Designing a nanobody against bacterioferritin

A proline sat at the heart of this site, in a loop just beyond two glycines and a phenylalanine, with helices nearby offering both hydrophobic and acidic side chains. The target was bacterioferritin, an iron storage protein, from Planctomycetota. Every structure and binding outcome here was computed, and nothing was measured.

Target sequence: MATSRNIDVLNQLLMLQRYSLPTYVEGVSPWSRAGDERAAATLAQMVAAQKAMAARIAELIIERDGRIAKGGFPMEFTDLNMLSLEYLVRESIELQRPVIAEIEGCIERLRGDAEARHLAEELLGQEKGHLENLEETTKVLV

Starting nanobody: QVQLVESGGGLVQPGRSLRLSCAASGYDLQFAVVAWYRQAPGKQRELVASIFLTSIIKYADSVKGRFTISRDNGKNTVYLQMNSLKPEDTAVYYCNVLGTDYWGQGTQVTVSS

Here is the predicted structure of the unmutated complex.
């Protein structure tokens, strides 16, 4: 039986996926510009993966009779919505490191719930992959 | 029914420390972005620090290395530890849940010889 604490941890992971910087930028600005196609594709793939994972996390919360928490985008994202795609990729890299650290902490707190812990470990791998892809993108934006 | 209550302000000498608290009732801070703002007389309100979850933290350049934001979810409270205070830090400090109209009443910090 899932505890209230485990529902809270799942909601924290959900907030990281629903309110990511790439998702914020997708919602307010198109990324199309000649020469930026690789960066735009990397960020778009990241958004698609995060939306899919958010849906899986939300489904698990509901299966556990939990309630979906209300969240929102951080204030610092609103400062970034008018910047170049190159700058947004670099900011996403810097934000990804504390996101990964947060997920690692969540995994520790999900002891005793093998399904939730497995999903969180899958999410950790996904977000580390996103960091690698973002870092590769900066190598060609020089 | 949502209340944010700031506390911990006061008059201190330069170089001293204060810890501000923002305690919430009627709202669960653990899933929110919580921010500290300050407003000095005749100046616009400015962001001081924000925290999302445990490790997604932002500081204004003017306070980096001196101020630390943290939270205690068991007490539904966010803290601002202010070290090495300077006269320029004199302001009313407010907490806010970003994306909402939920603000505290403010707590005065005065740094003066």
């Amino acid at each position: 039986m899932a505890t209230s604490r485990n529902i809270d941890v799942l909601n924290q992971l959900l907030m990281l996926q629903r309110y990511s910087l790439p998702t914020y930028v997708e919602g307010v600005s198109p990324w199309s510009r000649a020469g930026d196609e690789r960066a735009a594709a990397t960020l778009a793939q990241m958004v698609a993966a995060q939306k899919a994972m958010a849906a899986r996390i939300a489904e698990l919360i509901i299966e556990r009779d939990g309630r979906i928490a209300k969240g929102g985008f951080p204030m610092e994202f609103t400062d970034l919505n008018m910047l170049s795609l190159e700058y947004l990729v670099r900011e996403s890299i810097e934000l990804q490191r504390p996101v990964i650290a947060e997920i690692e902490g969540c995994i520790e707190r999900l002891r005793g719930d093998a399904e939730a812990r497995h999903l969180a470990e899958e999410l950790l791998g996904q977000e580390k992959g996103h960091l690698e892809n973002l870092e590769e993108t900066t190598k060609v934006l020089v | 029914q949502v209340q944010l209550v700031e506390s911990g302000g006061g008059l201190v000498q330069p170089g001293r420390s204060l810890r501000l608290s923002c305690a919430a009732s009627g709202y669960d801070l653990q899933f929110a972005v919580v921010a500290w703002y300050r407003q000095a007389p005749g100046k616009q309100r400015e962001l001081v620090a924000s925290i999302f979850l445990t490790s997604i933290i932002k500081y204004a350049d003017s306070v980096k290395g001196r101020f630390t934001i943290s939270r205690d979810n068991g007490k539904n409270t966010v803290y601002l530890q202010m070290n090495s205070l300077k006269p320029e830090d004199t302001a009313v400090y407010y907490c806010n849940v970003l994306g909402t109209d939920y603000w505290g009443q403010g707590t005065q910090v005065t740094v003066s010889s």

Numbering ran sequentially along each chain rather than following an antibody scheme. That proline was the target's Pro74, initially flanked by the binder's Val33, Phe52 and Leu98. The binder's Phe31 lay against the target's Asp8, Asn11, Gln12 and Ala69, while its Thr54 and Ser55 hydrogen bonded to the target's Glu102. Each trial edited the best nanobody so far, called the reference.

The first trial combined L53F in CDR2 with L98I in CDR3, and predicted binding was worse. The binder's Leu53 had rested among the target's Gln12, Leu16 and Glu102, and its Leu98 against Pro74 and Met75. The variant could not be placed reliably, so neither the larger ring nor the altered branching could be singled out.

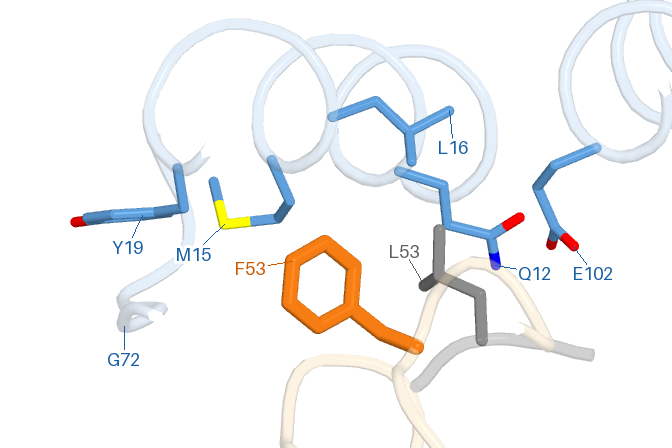
L53F overlaid on the earlier pose near the target's Gln12, Leu16 and Glu102, with the old side chain gray, the new one orange and target residues blue. Each close-up shows one of several predicted models, with close polar atoms joined by dashes; the text goes by what most predictions agree on, which may be fewer bonds.

In silico, the CDR1 edits Q30K and V33H raised affinity greatly. The binder's Gln30 had hydrogen bonded to the target's Gln12; lysine made a backbone hydrogen bond to that residue and added a salt bridge to Asp8. Histidine, like valine, lay against the target's Pro74. The charge pair was a plausible source of the gain, though neither edit was tested alone. This variant became the reference.

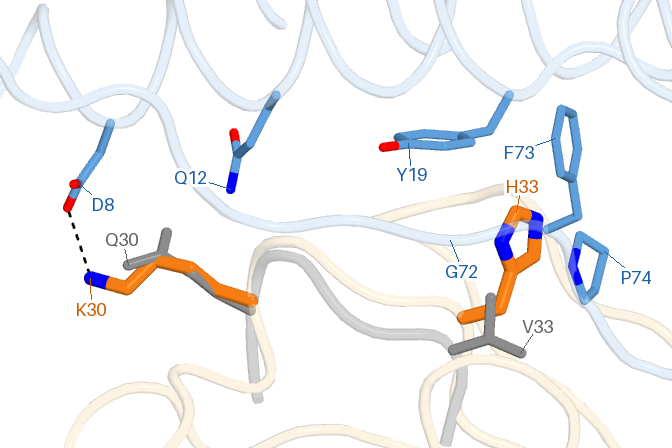
V33H and Q30K with the target's Asp8, Gln12 and Pro74.

Introducing S55R in CDR2 was predicted to lower binding sharply. The binder's Ser55 had held the target's Glu102 through both backbone and side chain, and arginine left no dependable pose. Opposite charge was evidently insufficient, perhaps because a long side chain could not replace a short, close hydrogen bond donor.

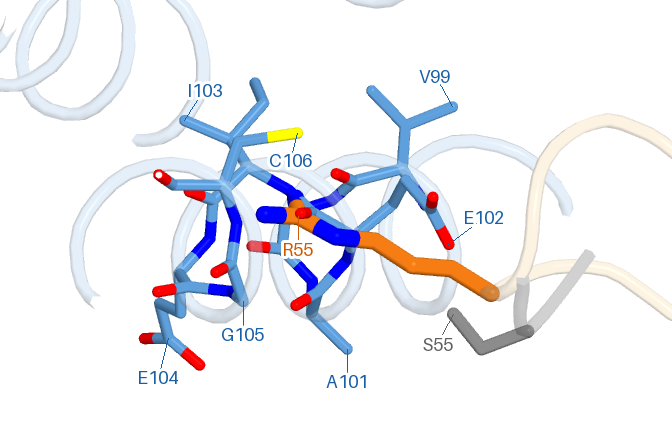
S55R overlaid on the earlier pose near the target's Ala101 and Glu102.

The binder with S50G in CDR2 and G99P in CDR3 fell far below the reference in predicted binding. Glycine lost the hydrogen bond from Ser50 to the target's Glu76. The binder's Gly99 had bonded backbone to backbone with the target's Phe73, whereas proline, which has no amide hydrogen, lay against Lys70 and Gly71 in a shifted pose. Either loss could have mattered.

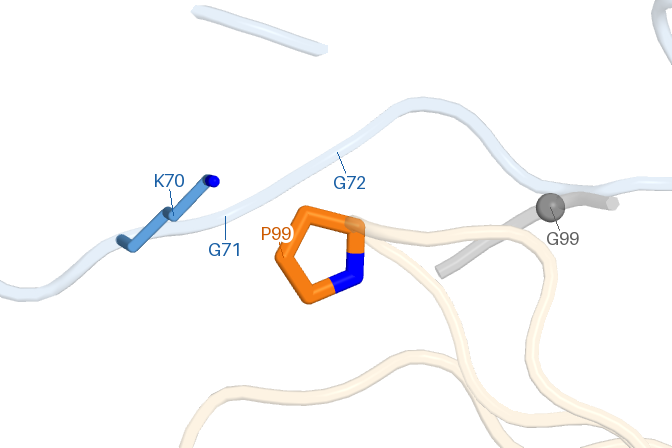
G99P near the target's Lys70, Gly71 and Gly72, with the old binder overlaid on the new pose.

The K58S variant, edited in CDR2, looked like a much weaker binder in the model. Lys58 had no consistent target contact in this reference, yet serine left the complex unsettled. The contacts did not explain this, although positive charge near the target's acidic residues may have helped.

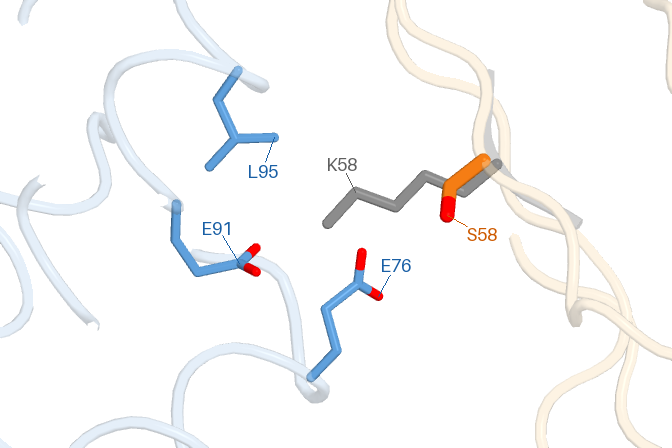
K58S with the target's Glu76, Glu91 and Leu95.

When K30Y was compared with the reference, its predicted binding was far worse. Tyrosine could not reproduce the lysine's salt bridge to the target's Asp8, and no trustworthy pose emerged. This single edit supported the inference that the charge pair mattered, though the ring's bulk might also have hurt.

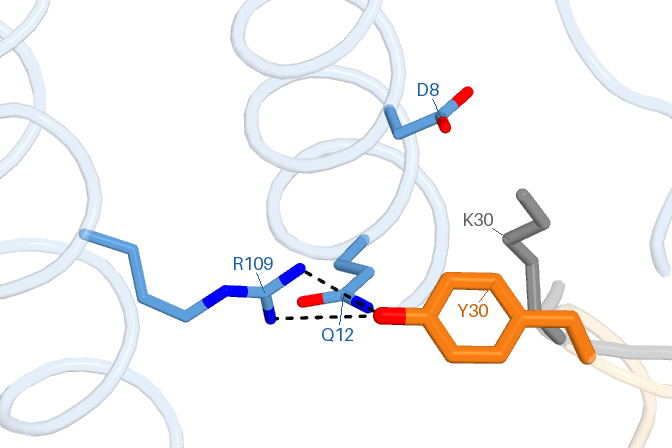
K30Y with the target's Asp8, Gln12 and Arg109.

In silico, L98A with Y102N, both in CDR3, raised affinity. The binder's Leu98 had by then lain against the target's Lys70 and Gly71, while alanine sat against Pro74. The binder's Tyr102 had only grazed the target's Lys70, and asparagine made no lasting contact. Less bulk may have let the loops settle together, but the credit could not be divided. Both edits were carried forward.

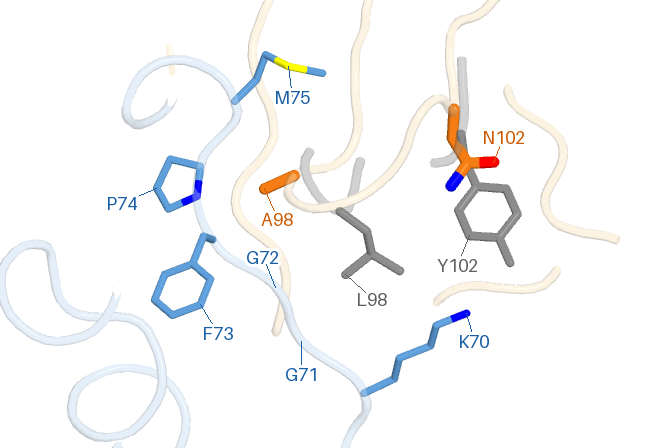
L98A and Y102N beside the target's loop from Lys70 to Pro74.

Introducing Y27R in CDR1 with A98L was expected to weaken binding severely. The binder's Tyr27 had rested on the target's Lys70, and its Ala98 on Pro74; the variant found no reliable placement. Arginine may have been repelled by that lysine, or leucine may have restored unhelpful bulk.

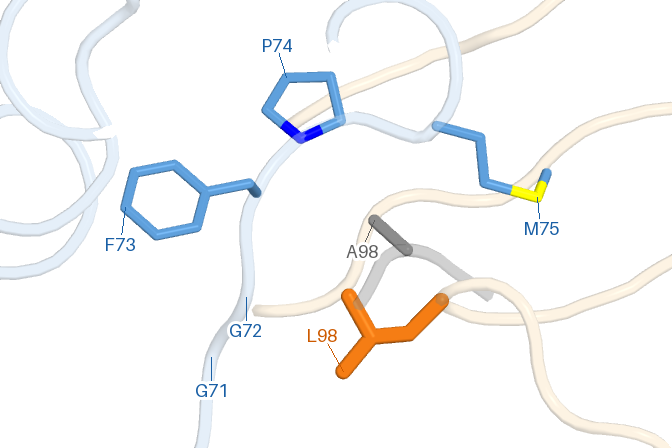
A98L with the target's Gly72, Phe73 and Pro74.

The binder with I56F in CDR2 and T100S in CDR3 underperformed the reference in the prediction. Ile56 had covered the target's Pro98, Val99 and Glu102, and phenylalanine traded Glu102 for Leu16. Serine lost the threonine's faint contact with the target's Met75. Backbone hydrogen bonds from the binder's Lys30 and Gly99 also vanished, suggesting a disturbed fit.

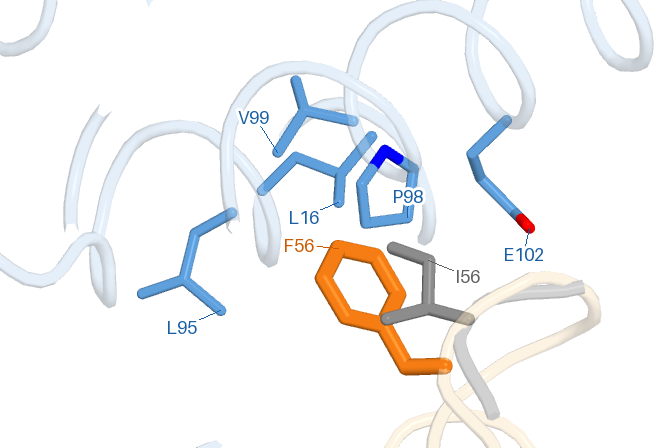
I56F with the target's Leu16, Pro98, Val99 and Glu102.

The Y27K variant was predicted to bind about as well as the reference, which was retained. Where tyrosine had lain against the target's Lys70, lysine merely brushed Lys70 and Gly71. The ring therefore seemed dispensable, and charge repulsion became a weaker explanation for the earlier result with Y27R.

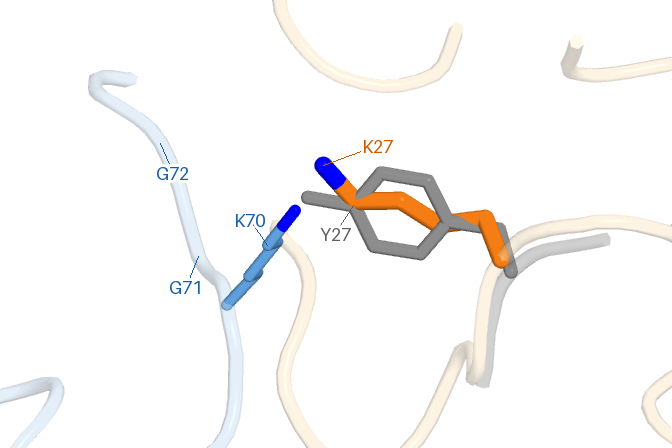
Y27K with the target's Lys70, Gly71 and Gly72.

With F31I in CDR1 and T54I in CDR2, computed binding was judged far worse. Isoleucine at 31 kept the target's Ala69 but no longer reached Asp8, Asn11 or Gln12. Isoleucine at 54 kept the backbone bond to the target's Glu102 but, lacking a hydroxyl, lost the side chain bonds to Glu102 and Arg109. Either change could have accounted for the drop.

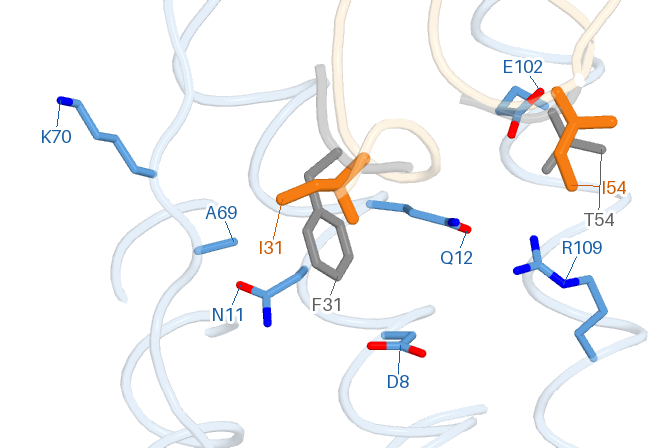
F31I and T54I with the target's Asp8, Gln12, Ala69, Glu102 and Arg109.

In silico, H33M lowered affinity steeply. Both side chains touched the target's Pro74, and the binder's Tyr27 lost its contact with Lys70, which hardly explained so large an effect. A flat, polar ring perhaps suited this loop better than a flexible thioether chain.

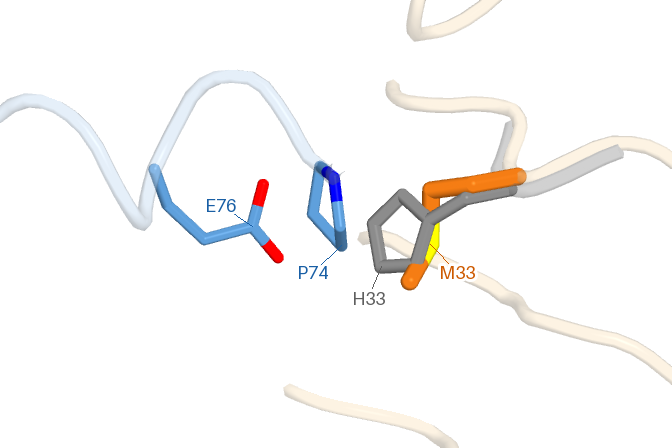
H33M with the target's Pro74 and Glu76.

Introducing A98D was predicted to strengthen binding. Alanine had touched the target's Pro74, whereas aspartate lay along Gly71 and Gly72 and hydrogen bonded to the Gly72 backbone. The binder's His33 also gained a bond to that backbone and contact with Phe73, and its Phe31 reached the target's Met15. Glycines leave their backbone accessible, which probably rewarded a short polar partner. This became the reference.

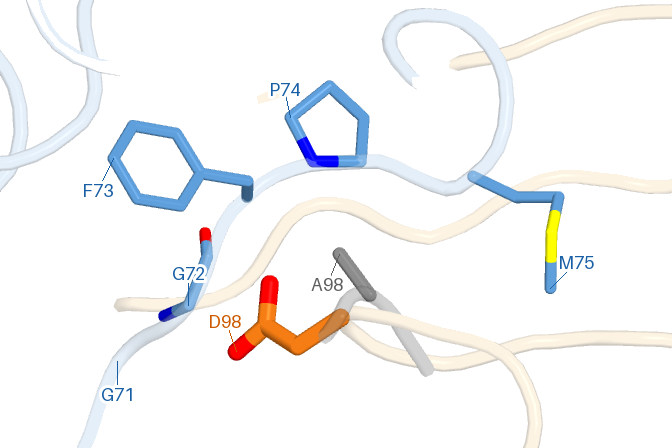
A98D with the target's Gly71, Gly72 and Pro74.

The binder with Y27H and L53N roughly matched the reference in modelled affinity and was not adopted. Histidine only skimmed the target's Lys70. Asparagine gave up the leucine's contact with the target's Leu16 but stayed against Gln12 and Glu102 and bonded to the Gln12 backbone. The binder's Thr54 gained a bond to the target's Arg109, while its Lys58 lost a salt bridge that the reference made with Glu91. Gains and losses may have cancelled.

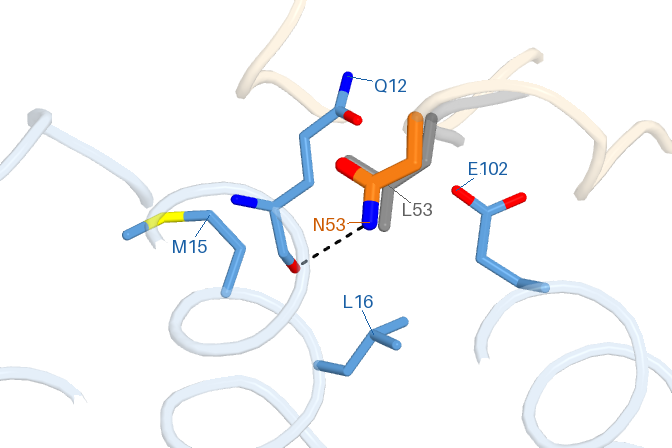
L53N with the target's Gln12, Leu16 and Glu102.

The variant carrying T54Q and S55P looked like a weaker binder in the prediction. Both original residues had hydrogen bonded to the target's Glu102 through backbone and hydroxyl. Glutamine scarcely reached it and proline simply leaned against it, so the carboxylate lost those donors, a likely cause of the decline.

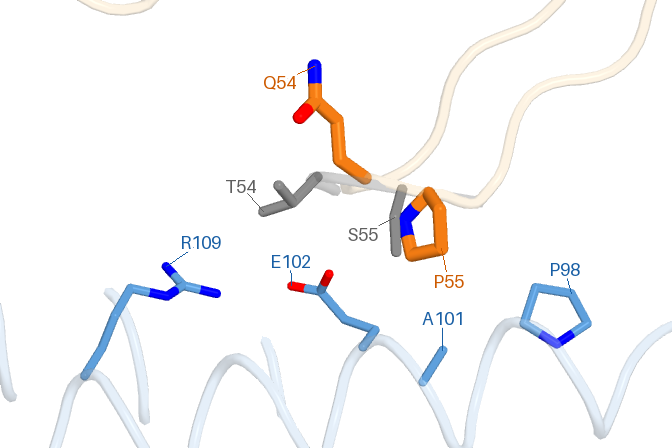
S55P and T54Q with the target's Pro98, Glu102 and Arg109.

With K30T and F31N together, predicted binding was worse. Threonine lost the salt bridge to the target's Asp8 and only just reached Gln12. Asparagine kept the target's Met15 and Ala69 but relinquished Asp8, Asn11 and Gln12. Both shorter side chains apparently loosened the hold on that helix.

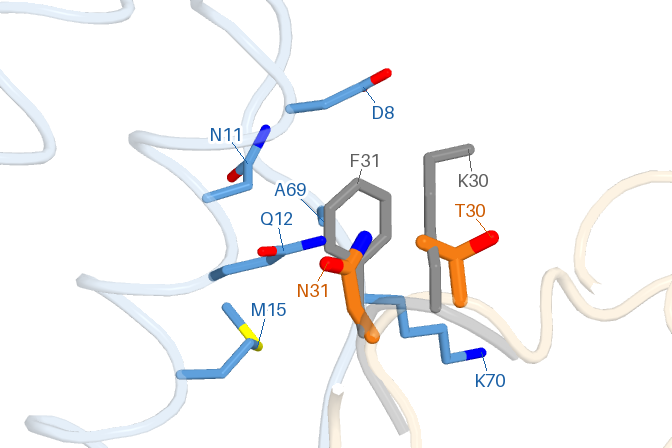
F31N and K30T with the target's Asp8, Gln12, Met15 and Ala69.

The best design overall was the reference established by A98D. It differed from the start by Q30K, V33H, L98D and Y102N, and was predicted to bind far better, with a confidently modelled interface.

Final nanobody: QVQLVESGGGLVQPGRSLRLSCAASGYDLKFAHVAWYRQAPGKQRELVASIFLTSIIKYADSVKGRFTISRDNGKNTVYLQMNSLKPEDTAVYYCNVDGTDNWGQGTQVTVSS

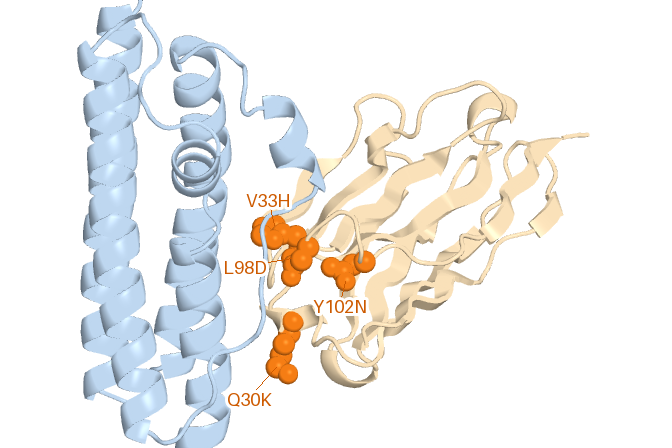
The final complex, with the target pale blue, the binder pale orange and side chains that differ from the start as orange spheres.

Taken together, the predictions favored a binder that held two helical patches and the loop around the target's Pro74. At the target's Asp8 and Gln12, they favored lysine at binder position 30 and a broad aromatic ring at 31. At the target's Glu102, they favored small hydroxyl side chains at 54 and 55, with isoleucine at 56 covering the neighboring Pro98 and Val99. Along the target's loop, histidine at 33 and aspartate at 98 supplied compact partners for the exposed backbone. Lysine at 58, near the target's Glu91, was worth keeping, as tentatively were serine at 50 and glycine at 99, while 27 and 53 allowed some variation.

The clearest things to avoid, each tested alone, were tyrosine at binder position 30, methionine at 33, arginine at 55 and serine at 58. The paired edits also suggested, less firmly, avoiding extra bulk at 53 and 56, smaller side chains at 31, and proline wherever the binder's backbone donated a hydrogen bond.